# Fitting a minibinder to a strand edge on gp18

How can a small protein grip a surface where greasy side chains and exposed backbone lie between charged loops? That is the problem posed by this site on the cyanophage baseplate Pam3 plug gp18 domain-containing protein from Bacillales. All structures and binding changes here are computed predictions, not measurements.

Target sequence: MHIEIIKEEIPYRFEMELAKELFTFEVHYNKRYDFFTIGIEKDGQVIVVGEKVVLDSPLFYALNDKRLPKVTITPKDNSGSETRITFENLGETVLLEIGGLL

Starting binder, 93 residues: GLEGVSPELKKDLEKLAKEVEKIIEKYKDKLSEKELEEKLQKFIEKNVKKLAKKFGKSEHEIAYLLWYVMAEDIPIRIYPAEGGFKVGLNLSQ

Predicted structure:
């Protein structure tokens, strides 16, 4: 299971239910440095804005906020050859994979 | 977003964002990432407090508005912390 990013619509917001809790995500692209960011809100409150999407690094890994989703969300390369996330490969060879319950 | 933000606040946020960019460019090759984050934290906190007072808004609201001004070209993240907010750098892979 994965989160689909619609690169042509960035920046945009979407809601998603994860482990029976509702979250709002916000996707942006930093064109100067060629990386994507994800912001996340719960119950109308911002948990973080501008979390960098990094290959093999679970989103929000370093944050100790109890409001965060109780699943992992990890960018994964399905080609075996990518070394970082780029505008070109996100949604193609690199997908945001949802892991098990925490 | 920036919807509904007064032209005066937007101008002040854009000026602050340019100052943040200058600090990053000046020190990114001279300080460790952690040292630069600490420098940015102090600078942004000071200026966010001034703008919050000037415009009658919370420091959190000003910090998030600042992030939106920076979103496409300045490599930081912002998140709440006890008593305020934290700034993190998005420079390293």
């Amino acid at each position: 299971m994965h989160i689909e990013i619609i690169k042509e619509e960035i920046p945009y917001r979407f809601e998603m239910e994860l482990a029976k809790e509702l979250f709002t995500f916000e996707v942006h692209y930093n064109k100067r440095y060629d990386f994507f960011t994800i912001g996340i809100e719960k119950d109308g409150q911002v948990i973080v804005v501008g979390e960098k999407v990094v290959l093999d690094s679970p989103l929000f890994y370093a944050l100790n906020d109890k409001r965060l989703p109780k699943v992992t969300i990890t960018p994964k390369d399905n080609s075996g050859s990518e070394t970082r996330i780029t505008f070109e490969n996100l949604g193609e060879t690199v997908l945001l994979e949802i892991g098990g319950l925490l | 977003g920036l919807e509904g933000v007064s032209p005066e606040l937007k101008k002040d946020l854009e000026k602050l964002a340019k100052e943040v960019e200058k600090i990053i460019e000046k020190y990114k090759d001279k300080l460790s990432e952690k040292e630069l984050e600490e420098k940015l934290q102090k600078f942004i906190e000071k200026n966010v407090k001034k703008l919050a007072k000037k415009f009658g808004k919370s420091e959190h609201e000003i910090a998030y508005l600042l992030w939106y001004v920076m979103a496409e070209d300045i490599p930081i993240r912002i998140y709440p912390a006890e008593g305020g907010f934290k700034v993190g750098l998005n420079l390293s892979q």

Each mutant is made from, and compared with, the working design, the best so far. Target residues are identified as such; all others are the binder's.

## 1. Tyr68Val and Glu72Arg

After these mutations, does the binder bind more or less avidly? Less avidly, the prediction says. Val68 loses tyrosine's hydrogen bond to target Glu26 and its packing against target His28. Arg72 replaces a salt bridge to target Lys31 with like-charge proximity and loses a backbone hydrogen bond to target Arg32. Either mutation could be responsible.

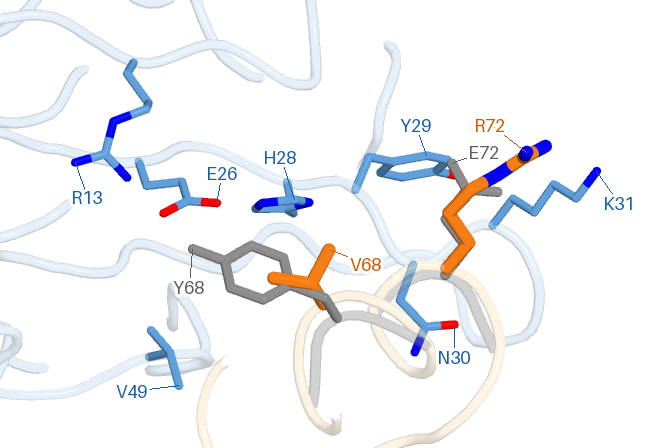
Tyr68Val and Glu72Arg, with old side chains gray and new ones orange, near target Glu26, His28 and Lys31 in blue. The close-ups each come from a single predicted structure, whose polar contacts are dashed; the text counts only contacts that most of the models share.

## 2. Tyr64Glu and Trp67Phe

Does binding rise with this pair? No, predicted binding falls sharply. Phe67 keeps tryptophan's partners, target His28, Val49 and Gly50, while Glu64 retains target Val46 but loses target Val49. A carboxylate beside valines is plausibly costly, though the smaller ring may contribute.

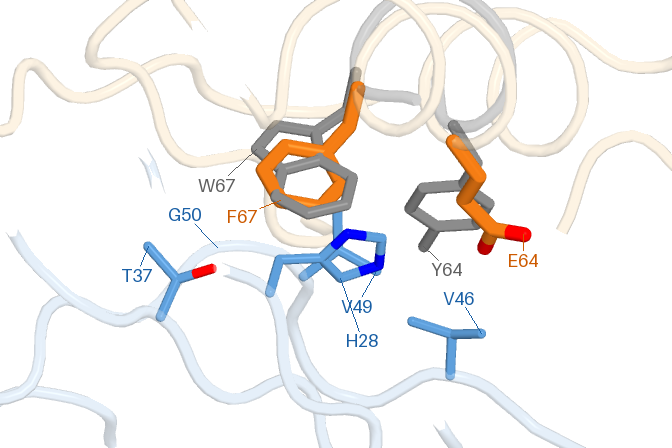
Tyr64Glu and Trp67Phe beside target His28, Val46 and Val49.

## 3. Tyr64Ile and Tyr79Ser

Do these mutations affect binding? They seem to: modelled binding improves, and this becomes the working design. Ile64 still rests on target Val46 and Val49, and Ser79 on target Val48 and Leu63. Binder strand residues Arg77, Ile78 and Pro80 gain contacts with target Val48, Val49 and Asp65, respectively. The strand may settle closer, but neither mutation can be credited alone.

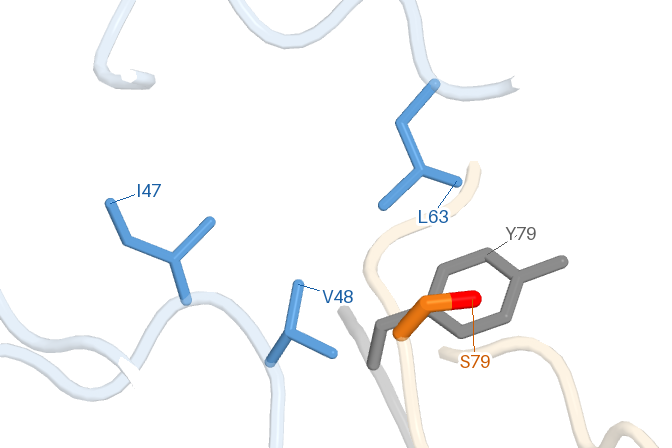
Tyr79Ser beside target Ile47, Val48 and Leu63.

## 4. Tyr68Thr and Ile78Phe

Would this mutant improve on the working design? No, it is predicted to be a lateral change. Thr68 has no lasting target contact, suggesting that the tyrosine is dispensable. Phe78 preserves both packing and backbone pairing with target Val49. Glu72 loses its backbone bond to target Arg32 without evident net cost.

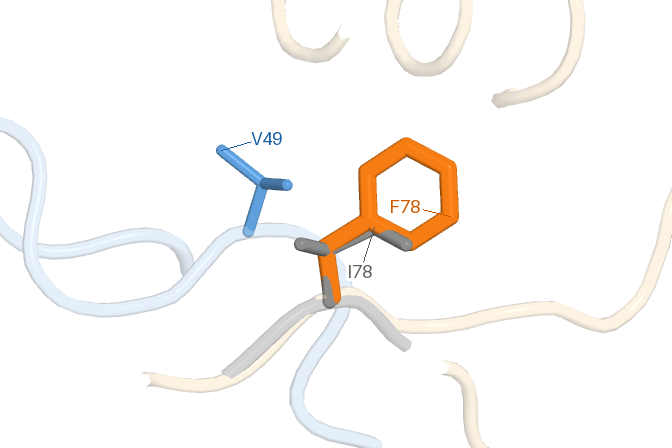
Ile78Phe next to target Val49.

## 5. Glu72Tyr and Leu91Gln

Is binding tighter or looser after these loop mutations? Looser, by computation. Tyr72 contacts target His28 and Tyr29 but gives up backbone bonds to target Lys31 and Arg32, and Ile74 loses its bond to target Asn30. Polar Gln91 abandons leucine's contact with target Tyr33. Disturbed loop pairing, lost packing or both could explain the decline.

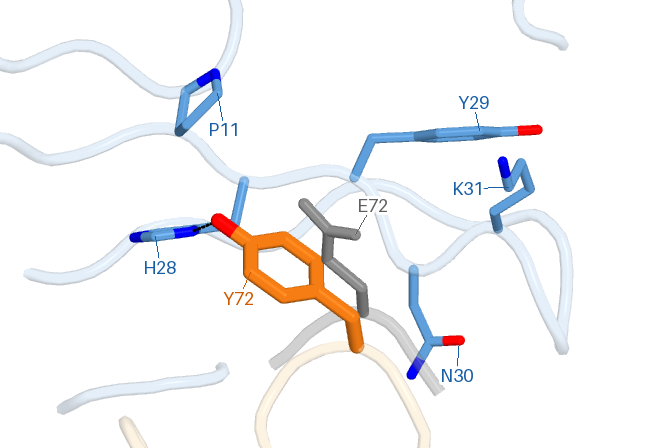
Glu72Tyr among target His28, Tyr29, Asn30 and Lys31.

## 6. Glu21Ser and Tyr68Phe

Do these mutations raise affinity? No, predicted affinity stays flat. Ser21, on the first helix, forfeits a salt bridge to target Arg32. Phe68 cannot hydrogen-bond to target Glu26, but keeps the ring's contacts and adds target Val49. Neither lost polar interaction appears essential.

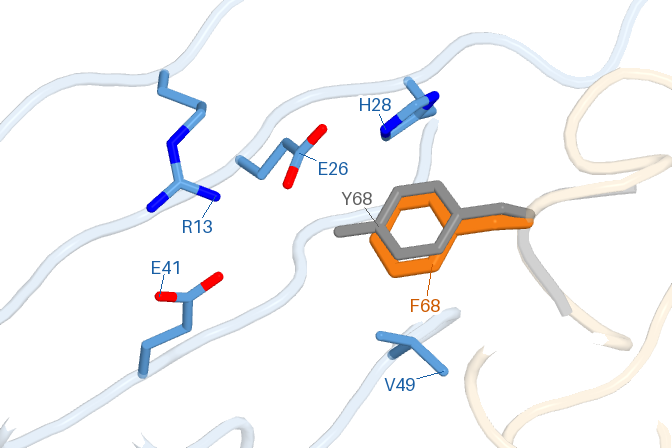
Tyr68Phe near target Glu26, His28 and Val49.

## 7. Glu25Lys and Tyr68Glu

Do these charge changes alter binding? Not appreciably in the model. Lys25 loses a salt bridge to target Arg32 and a hydrogen bond to target Tyr33. Both new residues face like charges, Lys25 near target Arg32 and Glu68 near target Glu26. The contacts do not explain this tolerance.

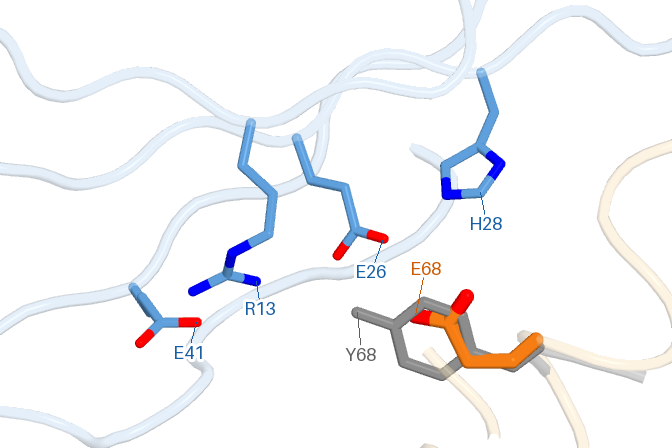
Tyr68Glu near target Arg13, Glu26 and His28.

## 8. Ile64Leu and Pro75His

Would adopting this pair help? No, it is a large predicted setback. Leu64 still meets target Val46 and Val49, and His75 still meets target Tyr33 and Phe35. However, Glu72 loses both backbone bonds and Ser79 leaves target Leu63. Proline's rigidity may hold the loop in register, although the leucine cannot be ruled out.

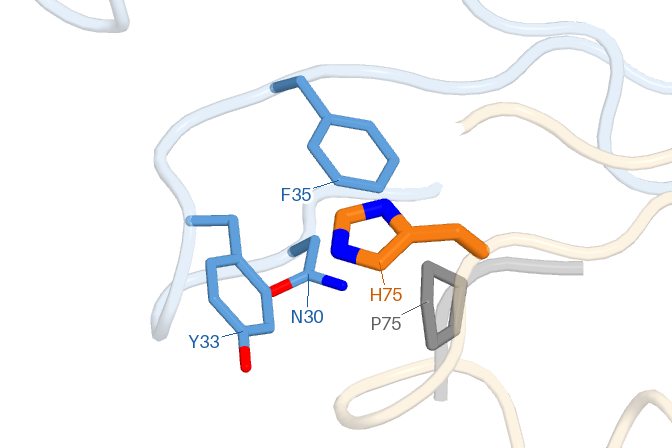
Pro75His beside target Asn30, Tyr33 and Phe35.

## 9. Glu21Arg and Glu72Gln

Does this mutant bind more or less avidly? Apparently neither; computed binding looks unchanged. Arg21 trades the salt bridge with target Arg32 for a like-charge encounter. Gln72 keeps both backbone bonds to target Lys31 and Arg32, suggesting that geometry matters more here than negative charge.

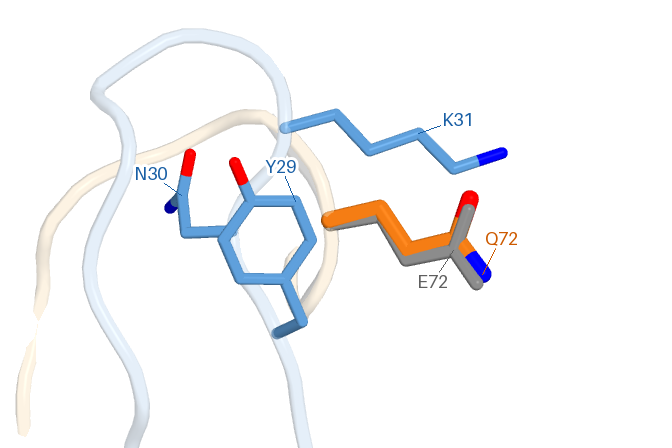
Glu72Gln beside target Tyr29, Asn30 and Lys31.

## 10. His60Trp and Ser92Trp

Does binding rise with two added tryptophans? No, it is expected to stay level. Trp60 keeps target Val46 and reaches target Ile47, but Pro80 loses that same isoleucine, perhaps cancelling the gain. Trp92 bonds to target Lys52 through the backbone, as serine does.

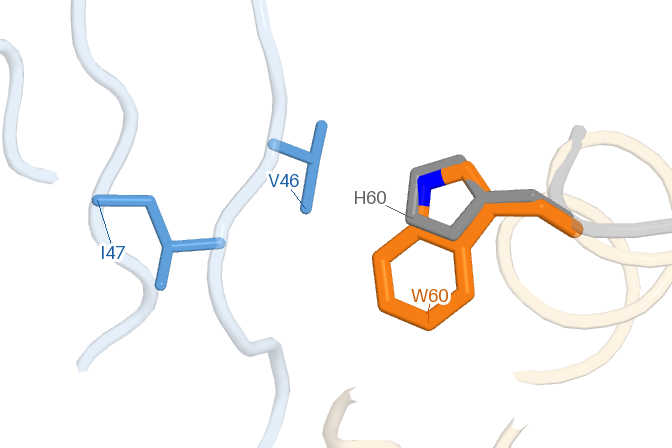
His60Trp beside target Val46 and Ile47.

## 11. Asp73Ser and Arg77Tyr

Does removing these charges affect binding? It seems to: predicted binding weakens. Ser73 still touches target Arg32. Tyr77 lies against target Val48 and Gly50 but loses the salt bridge to target Glu51, while Ser79 and Pro80 each shed a contact. Because the losses cluster on the strand, position 77 is the likelier cause.

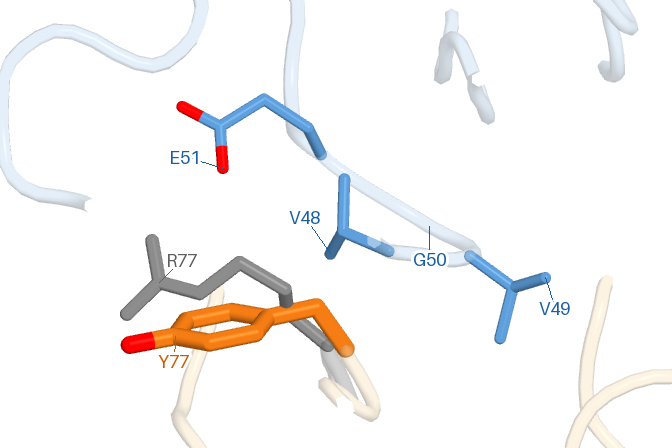
Arg77Tyr near target Val48, Gly50 and Glu51.

## 12. Glu72Ser and Arg77Gln

Would switching to this mutant be an improvement? No, the model predicts a major setback. Gln77 hydrogen-bonds to target Glu51 but cannot pair charges with it. Ser72 exchanges its backbone bonds to target Lys31 and Arg32 for one to target Asn30, which Ile74 releases. Weakening loop and strand together may explain the size of the drop.

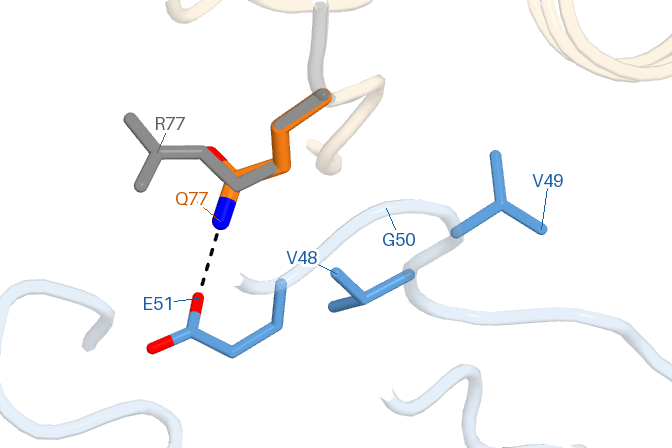
Arg77Gln near target Val48, Gly50 and Glu51.

## 13. Glu72Met and Ile76Leu

Do these mutations strengthen or weaken the grip? They weaken it, according to the prediction. Position 76 only grazes the target with either side chain. Met72 leans on target His28 and loses both backbone bonds, while Asp73 and Ile74 lose contacts too. As with Tyr72, new packing seems poor compensation for loop pairing.

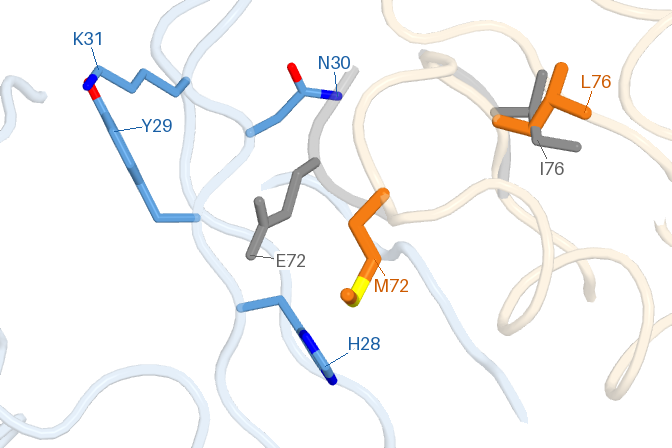
Glu72Met and Ile76Leu with target His28, Asn30 and Lys31.

## 14. Ser79Tyr and Pro80Met

Does binding rise after these strand mutations? Yes, predicted binding rises, and both enter the working design. The restored Tyr79 contacts target Ile47, Leu63 and Asp65, hydrogen-bonding to the last. Met80 covers target Val46 and Ile47 and makes backbone bonds to target Ile47 and Arg67. Unlike proline, methionine has a backbone NH to donate, which plausibly extends the strand pairing, though both mutations may contribute.

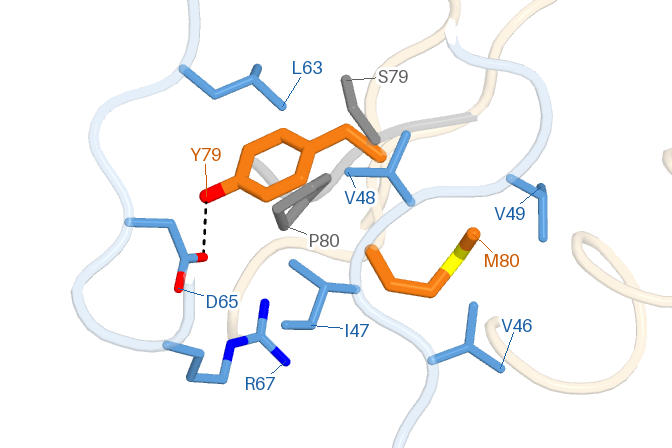
Ser79Tyr and Pro80Met among target Val46, Ile47, Leu63, Asp65 and Arg67.

## 15. Trp67Tyr and Tyr68Ser

Do these helix mutations change binding? They are not predicted to. Tyr67 keeps tryptophan's contacts and adds a hydrogen bond to target Thr37. Ser68 disengages, while Ala71 comes against target His28. An aromatic ring again seems optional at 68.

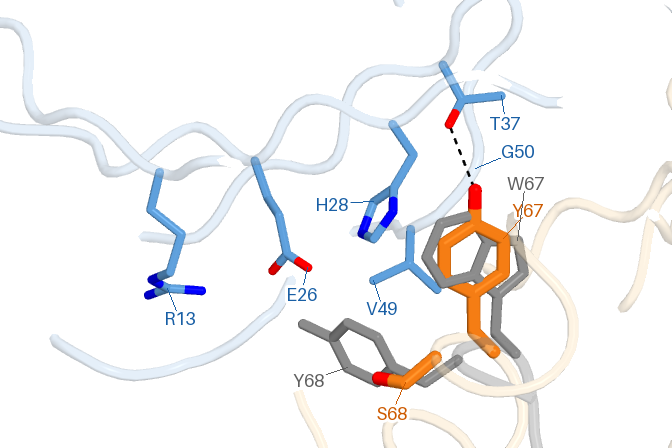
Trp67Tyr and Tyr68Ser near target Glu26, His28, Thr37 and Val49.

## 16. Glu21Phe and Glu72Thr

Would this pair make a better binder? No, the computed result is a sideways move. Phe21 rests against target Arg32, which loses its salt bridges to binder positions 21 and 25. Thr72 lacks the salt bridge that glutamate makes to target Lys31 in the working design, yet keeps both backbone bonds, which may be enough.

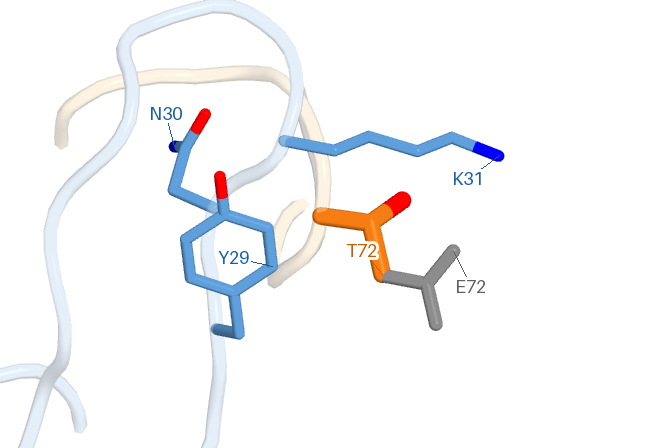
Glu72Thr beside target Tyr29, Asn30 and Lys31.

## What the target wants

The best design is mutant 14, predicted to bind far better than the start. Because position 79 returns to tyrosine, its net mutations are Tyr64Ile and Pro80Met.

Final sequence: GLEGVSPELKKDLEKLAKEVEKIIEKYKDKLSEKELEEKLQKFIEKNVKKLAKKFGKSEHEIAILLWYVMAEDIPIRIYMAEGGFKVGLNLSQ

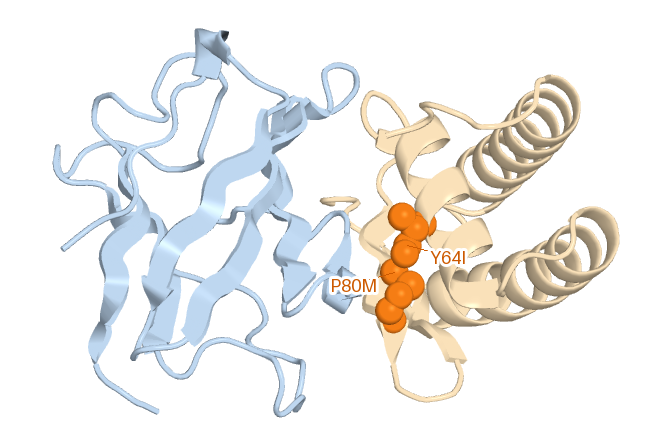
The final complex, with the target pale blue, the binder pale orange and side chains that differ from the start as orange spheres.

Since mutations come in pairs, preferences at single positions are inferences. The predictions favor a binder strand paired with target Ile47 and Val49. It carries Arg77 opposite target Glu51, hydrophobic Ile or Phe at 78, and Tyr79 beside Met80, which offers both packing and a backbone donor. On the third helix, they favor Ile64 against target Val46, and Trp or Tyr at 67.

In the loop, they favor Pro75 against target Tyr33 and Phe35, and a residue at 72 that preserves backbone bonds to target Lys31 and Arg32, as Glu, Gln and Thr do. Positions 21, 25, 60 and 92 appear tolerant, as does 68 in most pairings.

The predictions argue against removing the positive charge at 77, placing Arg, Tyr, Ser or Met at 72, and combining Glu64 with Phe67 or Leu64 with His75.